# Design review: a minibinder against a bacterial carbonic anhydrase

The target was a bacterial carbonic anhydrase, an enzyme that interconverts carbon dioxide and bicarbonate.

Target sequence, possibly one domain of the protein: MRSRDWLAKVSATAGAQYPFAAILACMDSRTPIEIIFDQGIGDVFGIRIAGNIVNEDVLGSMEYATKVVGTKLLVVLGHTSCGAVKGSIDDAKLGNLTGLLEKIRPAVSASGPGSSKDDAYVTKVAQANVSQAMKEIREKSPTIKAQLDAGTVGLVGAIYDVSTGKVTFLPD

The site was largely hydrophobic. It included the target's Ile35 and Ile36 on a helix, Leu73, Val167 and Phe169 on strands, and Phe20 in a loop, with acidic groups supplied by Asp43 and Asp172. The binder had 82 residues in three helices and initially met the site with the first two.

Starting binder: DRERKERLLRFMEAMAEGALDYAREQRERGSRRERRRLRRKFRIVFEVFLAALARYFGDDEEYEERREYFERLYREVDRLLR

A model of the two together, with the target as the first chain:
């Protein structure tokens, strides 16, 4: 009963909101976002950047999706075995990659000491990095913050396990 | 094409099942305020996924079965977070 009413309401209001989500994800080809976009479904906006970090152009892309197009869902999707996370743990230096990895460094610091060769530690940093990205989106985009506060847009963070395909949601 | 639709479905399923796992954790460990906030978030998540299911799979023989699956998961997530 309630689910039929909910479905009817959703269908009536959602017909103009495509793509239905914008997903900030890493460039890693093992994430499902790469597969979805390669097939040209047009169902989601893919925002791909090494380490799924937030910068002003990522924020602008999200604002375009939610404010101009009407997308209702933002997802920050990190993943296990992330090369950019490992690079940040190792404090790797390489041209402009250095600056990108610096954006992950606060997540490394928040995770305490550890090694890029320890898969559990890499996952811990990846989780902290997703939480950091969610915080940055809310803090650095008054537009998105207003939409989140109004409940017209949702923002979720999750980790995709590249070995199992499981998704684990993270707290704000 | 069919392969493309199946990948989207698997992604939505992984997200929905992840939400259920998280709701189970938050029932055990989450504050009342956190659970209420999560209920609002997951309502949006499932609302979006049900709309996508109707749009891209609405003509499939399995649509009603898949819709009932996602609705059942949403009801359980919502129940756990009350």
């Amino acid at each position: 009963m309630r689910s039929r009413d909910w479905l009817a309401k959703v269908s009536a209001t959602a017909g103009a909101q495509y793509p239905f989500a914008a997903i900030l994800a890493c460039m890693d080809s093992r994430t499902p976002i790469e597969i979805i976009f390669d097939q040209g479904i047009g169902d989601v906006f893919g925002i791909r950047i090494a380490g799924n970090i937030v910068n002003e152009d990522v924020l602008g892309s999200m604002e375009y999706a939610t404010k101009v197009v009407g997308t209702k869902l933002l997802v920050v999707l990190g993943h296990t075995s992330c090369g950019a996370v490992k690079g940040s743990i190792d404090d790797a230096k390489l041209g402009n990659l250095t600056g990108l990895l610096e954006k992950i460094r606060p997540a490394v610091s928040a995770s305490g000491p550890g090694s890029s060769k320890d898969d559990a530690y890499v996952t811990k940093v990846a989780q902290a990095n997703v939480s950091q990205a969610m915080k940055e989106i809310r803090e650095k985009s008054p537009t998105i913050k207003a939409q989140l506060d109004a409940g017209t847009v949702g923002l979720v963070g999750a980790i995709y396990d590249v070995s199992t395909g499981k998704v684990t949601f993270l707290p704000d | 094409d069919r392969e493309r639709k199946e990948r989207l479905l698997r992604f939505m399923e992984a997200m929905a099942e992840g939400a259920l796992d998280y709701a189970r954790e938050q029932r055990e460990r989450g504050s009342r305020r956190e659970r209420r906030r999560l209920r609002r978030k997951f309502r949006i998540v499932f609302e979006v996924f049900l709309a996508a299911l109707a749009r891209y799979f609405g003509d499939d023989e399995e649509y009603e079965e898949r819709r009932e699956y996602f609705e059942r998961l949403y009801r359980e997530v919502d129940r756990l977070l009350r």

All structures and outcomes described here were computed, and none was measured. Each mutant was made from and compared with the template, meaning the best design up to that point.

## 1. E71R

When E71R was introduced into the template, predicted binding held steady. This helix 3 position made no lasting contact with the target as glutamate or arginine, which may be why reversing its charge mattered little. The change was not kept.

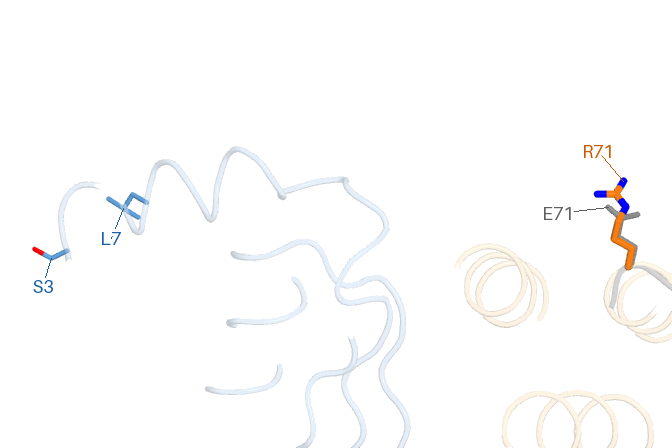
E71R, with the old side chain in gray, the new one in orange, and the target's Ser3 and Leu7 in blue. Dashes in these pictures mark polar contacts in a single prediction; the description keeps to bonds found in a majority of the models.

## 2. A54D

Applied to the starting binder, A54D was predicted to be detrimental to binding. Neither side chain at this helix 2 position engaged the target consistently. Elsewhere, the binder's Ile44 gained contact with the target's Val153, so the contacts did not explain the decline. The template stayed as it was.

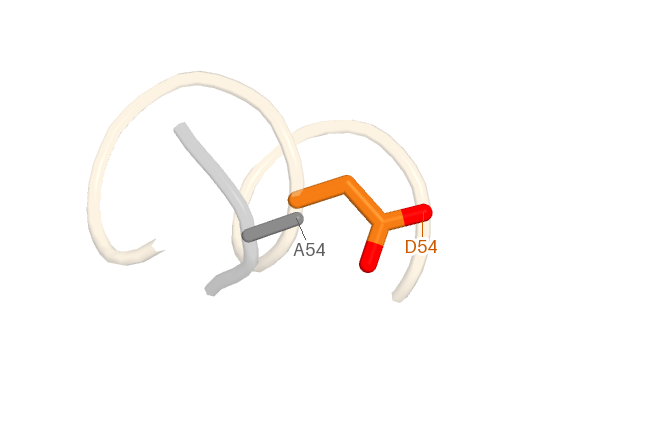
A54D, with no target residue close enough to be drawn.

## 3. Y22F+A51L+Y69F

The Y22F+A51L+Y69F mutant was predicted to bind better and became the template. On helix 1, Phe22 kept the tyrosine's contacts with the target's Phe169 and Pro171 and added Leu170, a nonpolar patch that plausibly suited a ring without a hydroxyl. On helix 2, the longer Leu51 reached the target's Ala14, where alanine had made no steady contact. Position 69, on helix 3, stayed out of the interface.

Packing also shifted elsewhere: the binder's Phe11 exchanged the target's Ile23 for Leu77, and the binder's Met15 lost the target's Val75. No change was tested alone, so none could be given the credit.

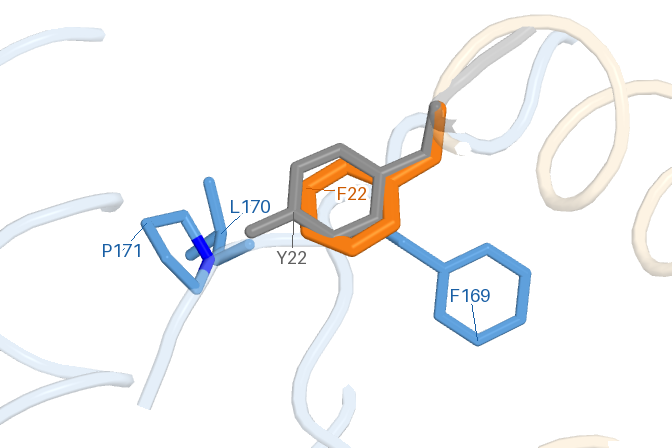
Y22F with the target's Phe169, Leu170 and Pro171.

## 4. F42Y+L50R+A52L

The F42Y+L50R+A52L changes badly hurt predicted binding and were discarded. In the template, these helix 2 residues had rested against the target's Phe169, Trp6 and Phe20, respectively. The mutant could not be placed reliably on the target, leaving its contacts unknown. A hydroxyl or a charge in nonpolar packing could have been costly, as could a leucine crowded into an alanine's space, but the effects could not be separated.

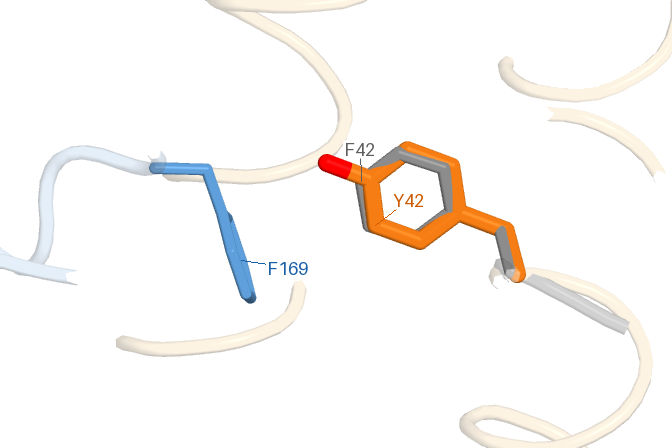
F42Y with the target's Phe169, shown with the mutant laid onto the template's pose.

## 5. A54D

When A54D was introduced into the updated template, predicted binding improved, and the change was carried forward. Position 54 still had no stable target contact, before or after. The same change had been unfavorable without Y22F+A51L+Y69F, suggesting that its effect depended on the surrounding sequence, although the contacts offered no mechanism.

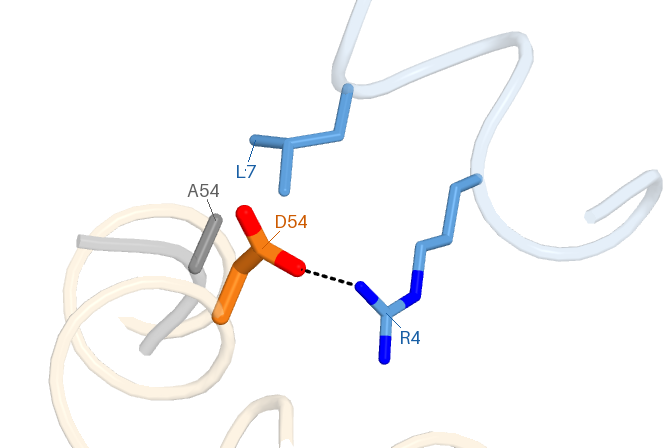
A54D with the target's Arg4 and Leu7.

## 6. R4K+R55I+R67M

Applied together, R4K+R55I+R67M were predicted to weaken binding and were dropped. The binder's Arg4, on helix 1, had packed against the target's Ile35 and hydrogen-bonded to the backbone of Gln39, whereas lysine only grazed them. Positions 55 on helix 2 and 67 on helix 3 made marginal contacts before and after. The looser contact at position 4 may have contributed, but the mutant also removed two positive charges, and no cause was isolated.

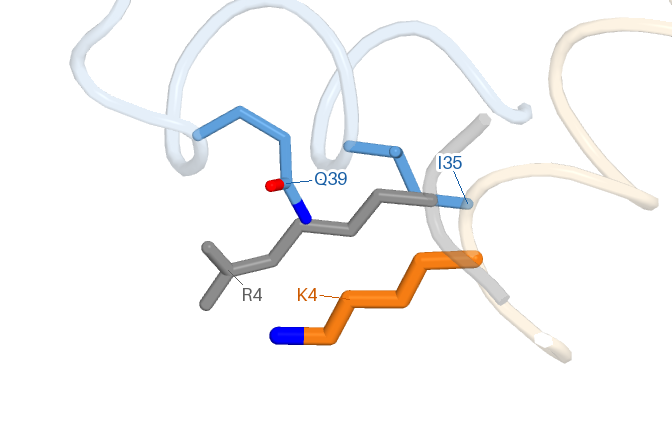
R4K with the target's Ile35 and Gln39.

## 7. Y63E

The Y63E mutant was predicted to bind far worse and was set aside. Neither residue at this helix 3 position held a contact with the target, so the interface gave no explanation. Replacing an aromatic ring with a carboxylate may have disturbed the binder's own packing.

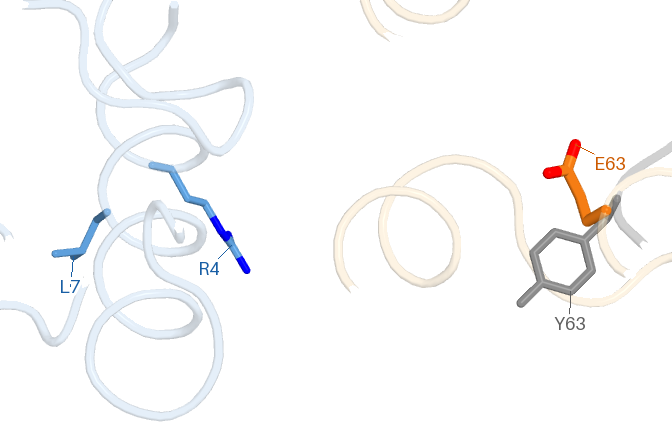
Y63E with the target's Arg4 and Leu7.

## 8. V45A

The V45A change sharply reduced predicted binding, and valine was retained. Both side chains lay against the target's Leu73 from helix 2. Alanine, with two fewer methyl groups, probably filled this hydrophobic space poorly even though the contact survived.

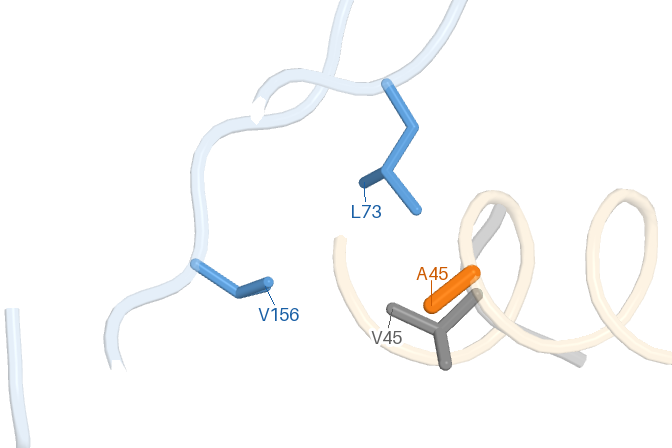
V45A with the target's Leu73 and Val156.

## 9. R4H+F11V+D54V

When R4H+F11V+D54V was introduced, predicted binding declined steeply, and the template stood. On helix 1, Phe11 had reached the target's Ile36 and Leu77, while the smaller valine met only Pro32. The binder's His4 packed against the target's Ile35 and Gln39 without arginine's backbone hydrogen bond, and Val54 gained contact with the target's Ala14. Removing a large ring from a hydrophobic patch was a plausible cause, though F11V was not tested alone.

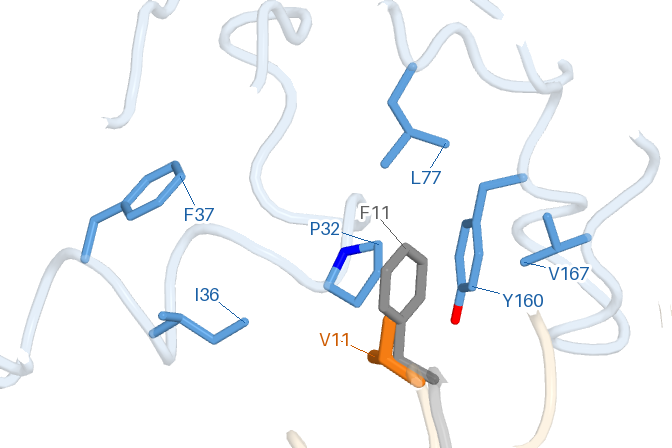
F11V with the target's Pro32, Ile36, Phe37, Leu77, Tyr160 and Val167.

## 10. R7A

Applied to this binder, R7A was predicted to be beneficial, and the mutant became the template. Alanine preserved this helix 1 position's contact with the target's Ile35, and the binder's neighboring Leu8 gained packing against the target's Ile41. A methyl group may have suited the nonpolar surface better than a long, charged side chain, and alanine also favors helices.

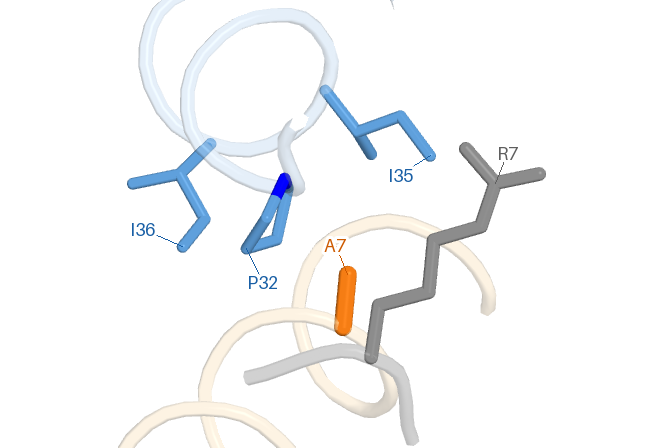
R7A with the target's Pro32, Ile35 and Ile36.

## 11. D21E

The D21E mutant was predicted to bind about as well as the template and was not adopted. On helix 1, aspartate had only brushed the target's Lys166, while the longer glutamate formed a salt bridge with it. The cost of shedding water and ordering flexible side chains may have offset the attraction.

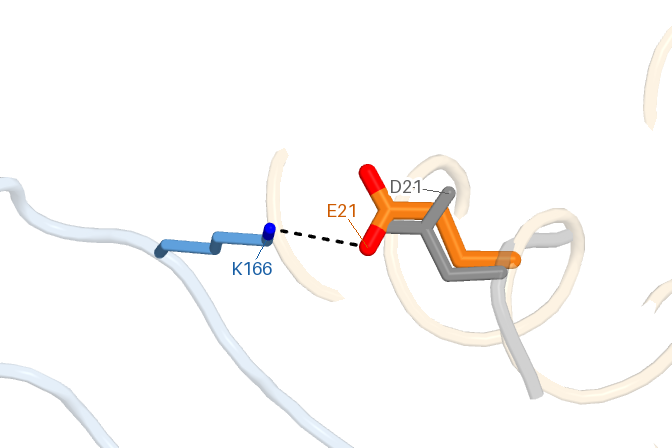
D21E with the target's Lys166.

## 12. G58E+D60E+R67V

The G58E+D60E+R67V changes hurt predicted binding and were not kept. Loop positions 58 and 60 had lacked steady target contacts. Afterward, Glu58 skimmed the target's Arg2 and Glu60 formed a salt bridge with it. On helix 3, Val67 packed against the target's Arg4, replacing arginine's faint contacts with the target's Leu7, Ala8 and Ser11. These gains did not account for the decline, which might have reflected the loss of a flexible loop glycine.

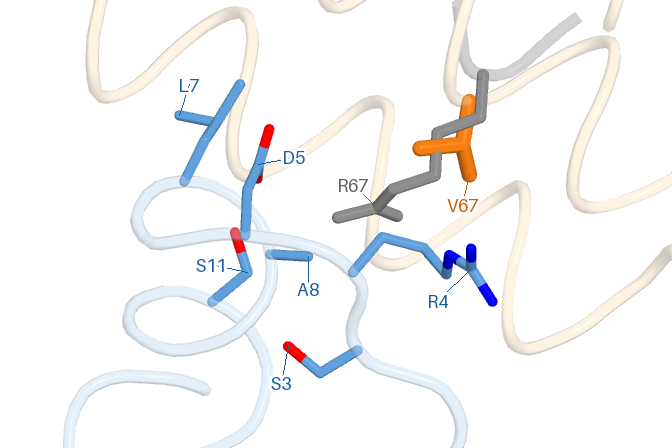
R67V in the triple mutant, with the target's Ser3, Arg4, Asp5, Leu7, Ala8 and Ser11.

## 13. R67V

When R67V was introduced alone, predicted binding held steady, and the template was unchanged. Valine traded arginine's glancing contacts for a similarly light touch on the target's Arg4. This suggested that the preceding decline involved the loop changes, either by themselves or in combination with valine.

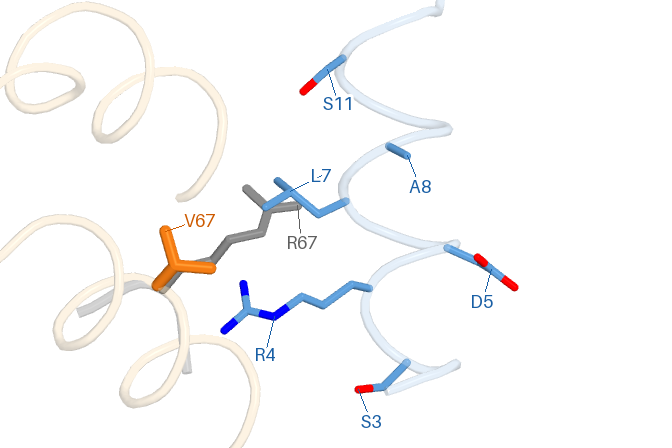
R67V alone, with the target's Ser3, Arg4, Asp5, Leu7, Ala8 and Ser11.

## 14. R29K

Applied to the template, R29K was predicted to be neutral and was left out. It preserved a positive charge at a helix 1 position where neither residue engaged the target, consistent with the lack of effect.

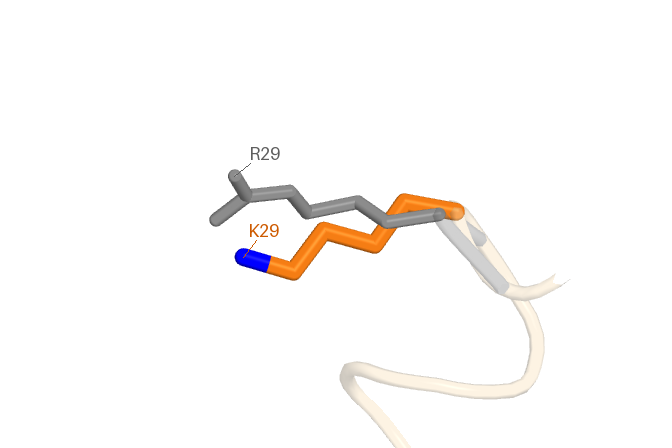
R29K, with no target residue near enough to be shown.

## 15. R4S

The R4S mutant was predicted to bind about as well as the template and did not replace it. In this template, the binder's Arg4 lay against the target's Ile35 and Ile41. Serine kept the Ile41 contact and hydrogen-bonded to the backbone of Ile35, against which the binder's Glu3 now packed. These contacts may have compensated for the shorter side chain.

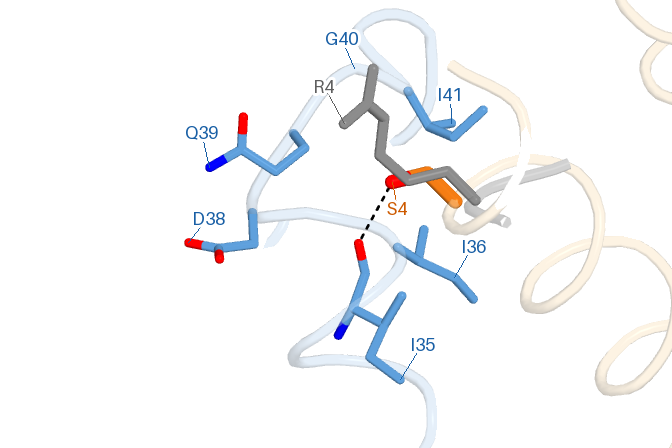
R4S with the target's Ile35, Ile36, Asp38, Gln39, Gly40 and Ile41.

## The final design and what the predictions favored

The best design was the template from mutant 10, carrying R7A+Y22F+A51L+A54D+Y69F. It was predicted to bind far better than the starting binder, with a confidently modelled interface.

Final binder: DRERKEALLRFMEAMAEGALDFAREQRERGSRRERRRLRRKFRIVFEVFLLALDRYFGDDEEYEERREFFERLYREVDRLLR

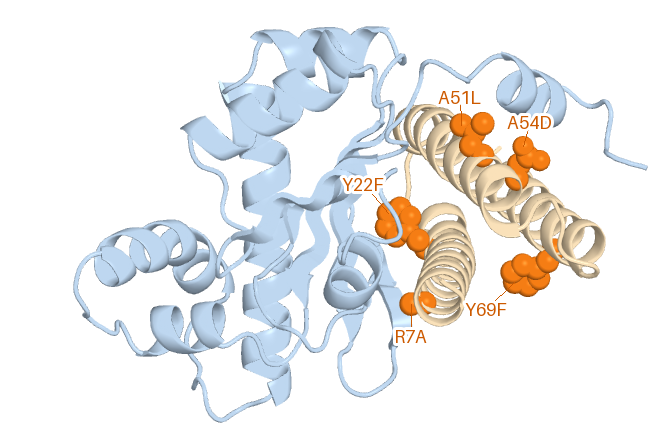
The final complex, with the target in pale blue, the binder in pale orange, and side chains that differ from the start as orange spheres.

The predictions favored a nonpolar face spanning two binder helices. On helix 1, this meant a small Ala7 against the target's Ile35, an aromatic Phe11 against its Ile36 and Leu77, and Met15, Ala19 and Phe22 around its Phe169. On helix 2, it meant Phe42 against the target's Phe169, branched Ile44, Val45 and Val48 against its Leu73, and Leu51 and a small Ala52 against its Phe20. Single changes supported Ala7 and Val45, while the rest were inferred from contacts or combined changes.

Polar contacts completed the modelled interface, though none was tested alone. The binder's Lys41 bound the target's Asp172 and Leu155 backbone, and the binder's Arg55 and Tyr56 engaged the target's Asp43.

In the binder, the predictions disfavored shrinking Val45, replacing Tyr63 with glutamate, and combinations that shrank Phe11, added polarity and bulk to the helix 2 face, or altered the loop at positions 58 and 60. Mutants with new salt bridges to the target's Lys166 or Arg2 brought no predicted gain. The binder's Asp54 was favored only after other changes, so it would need retesting in any new template.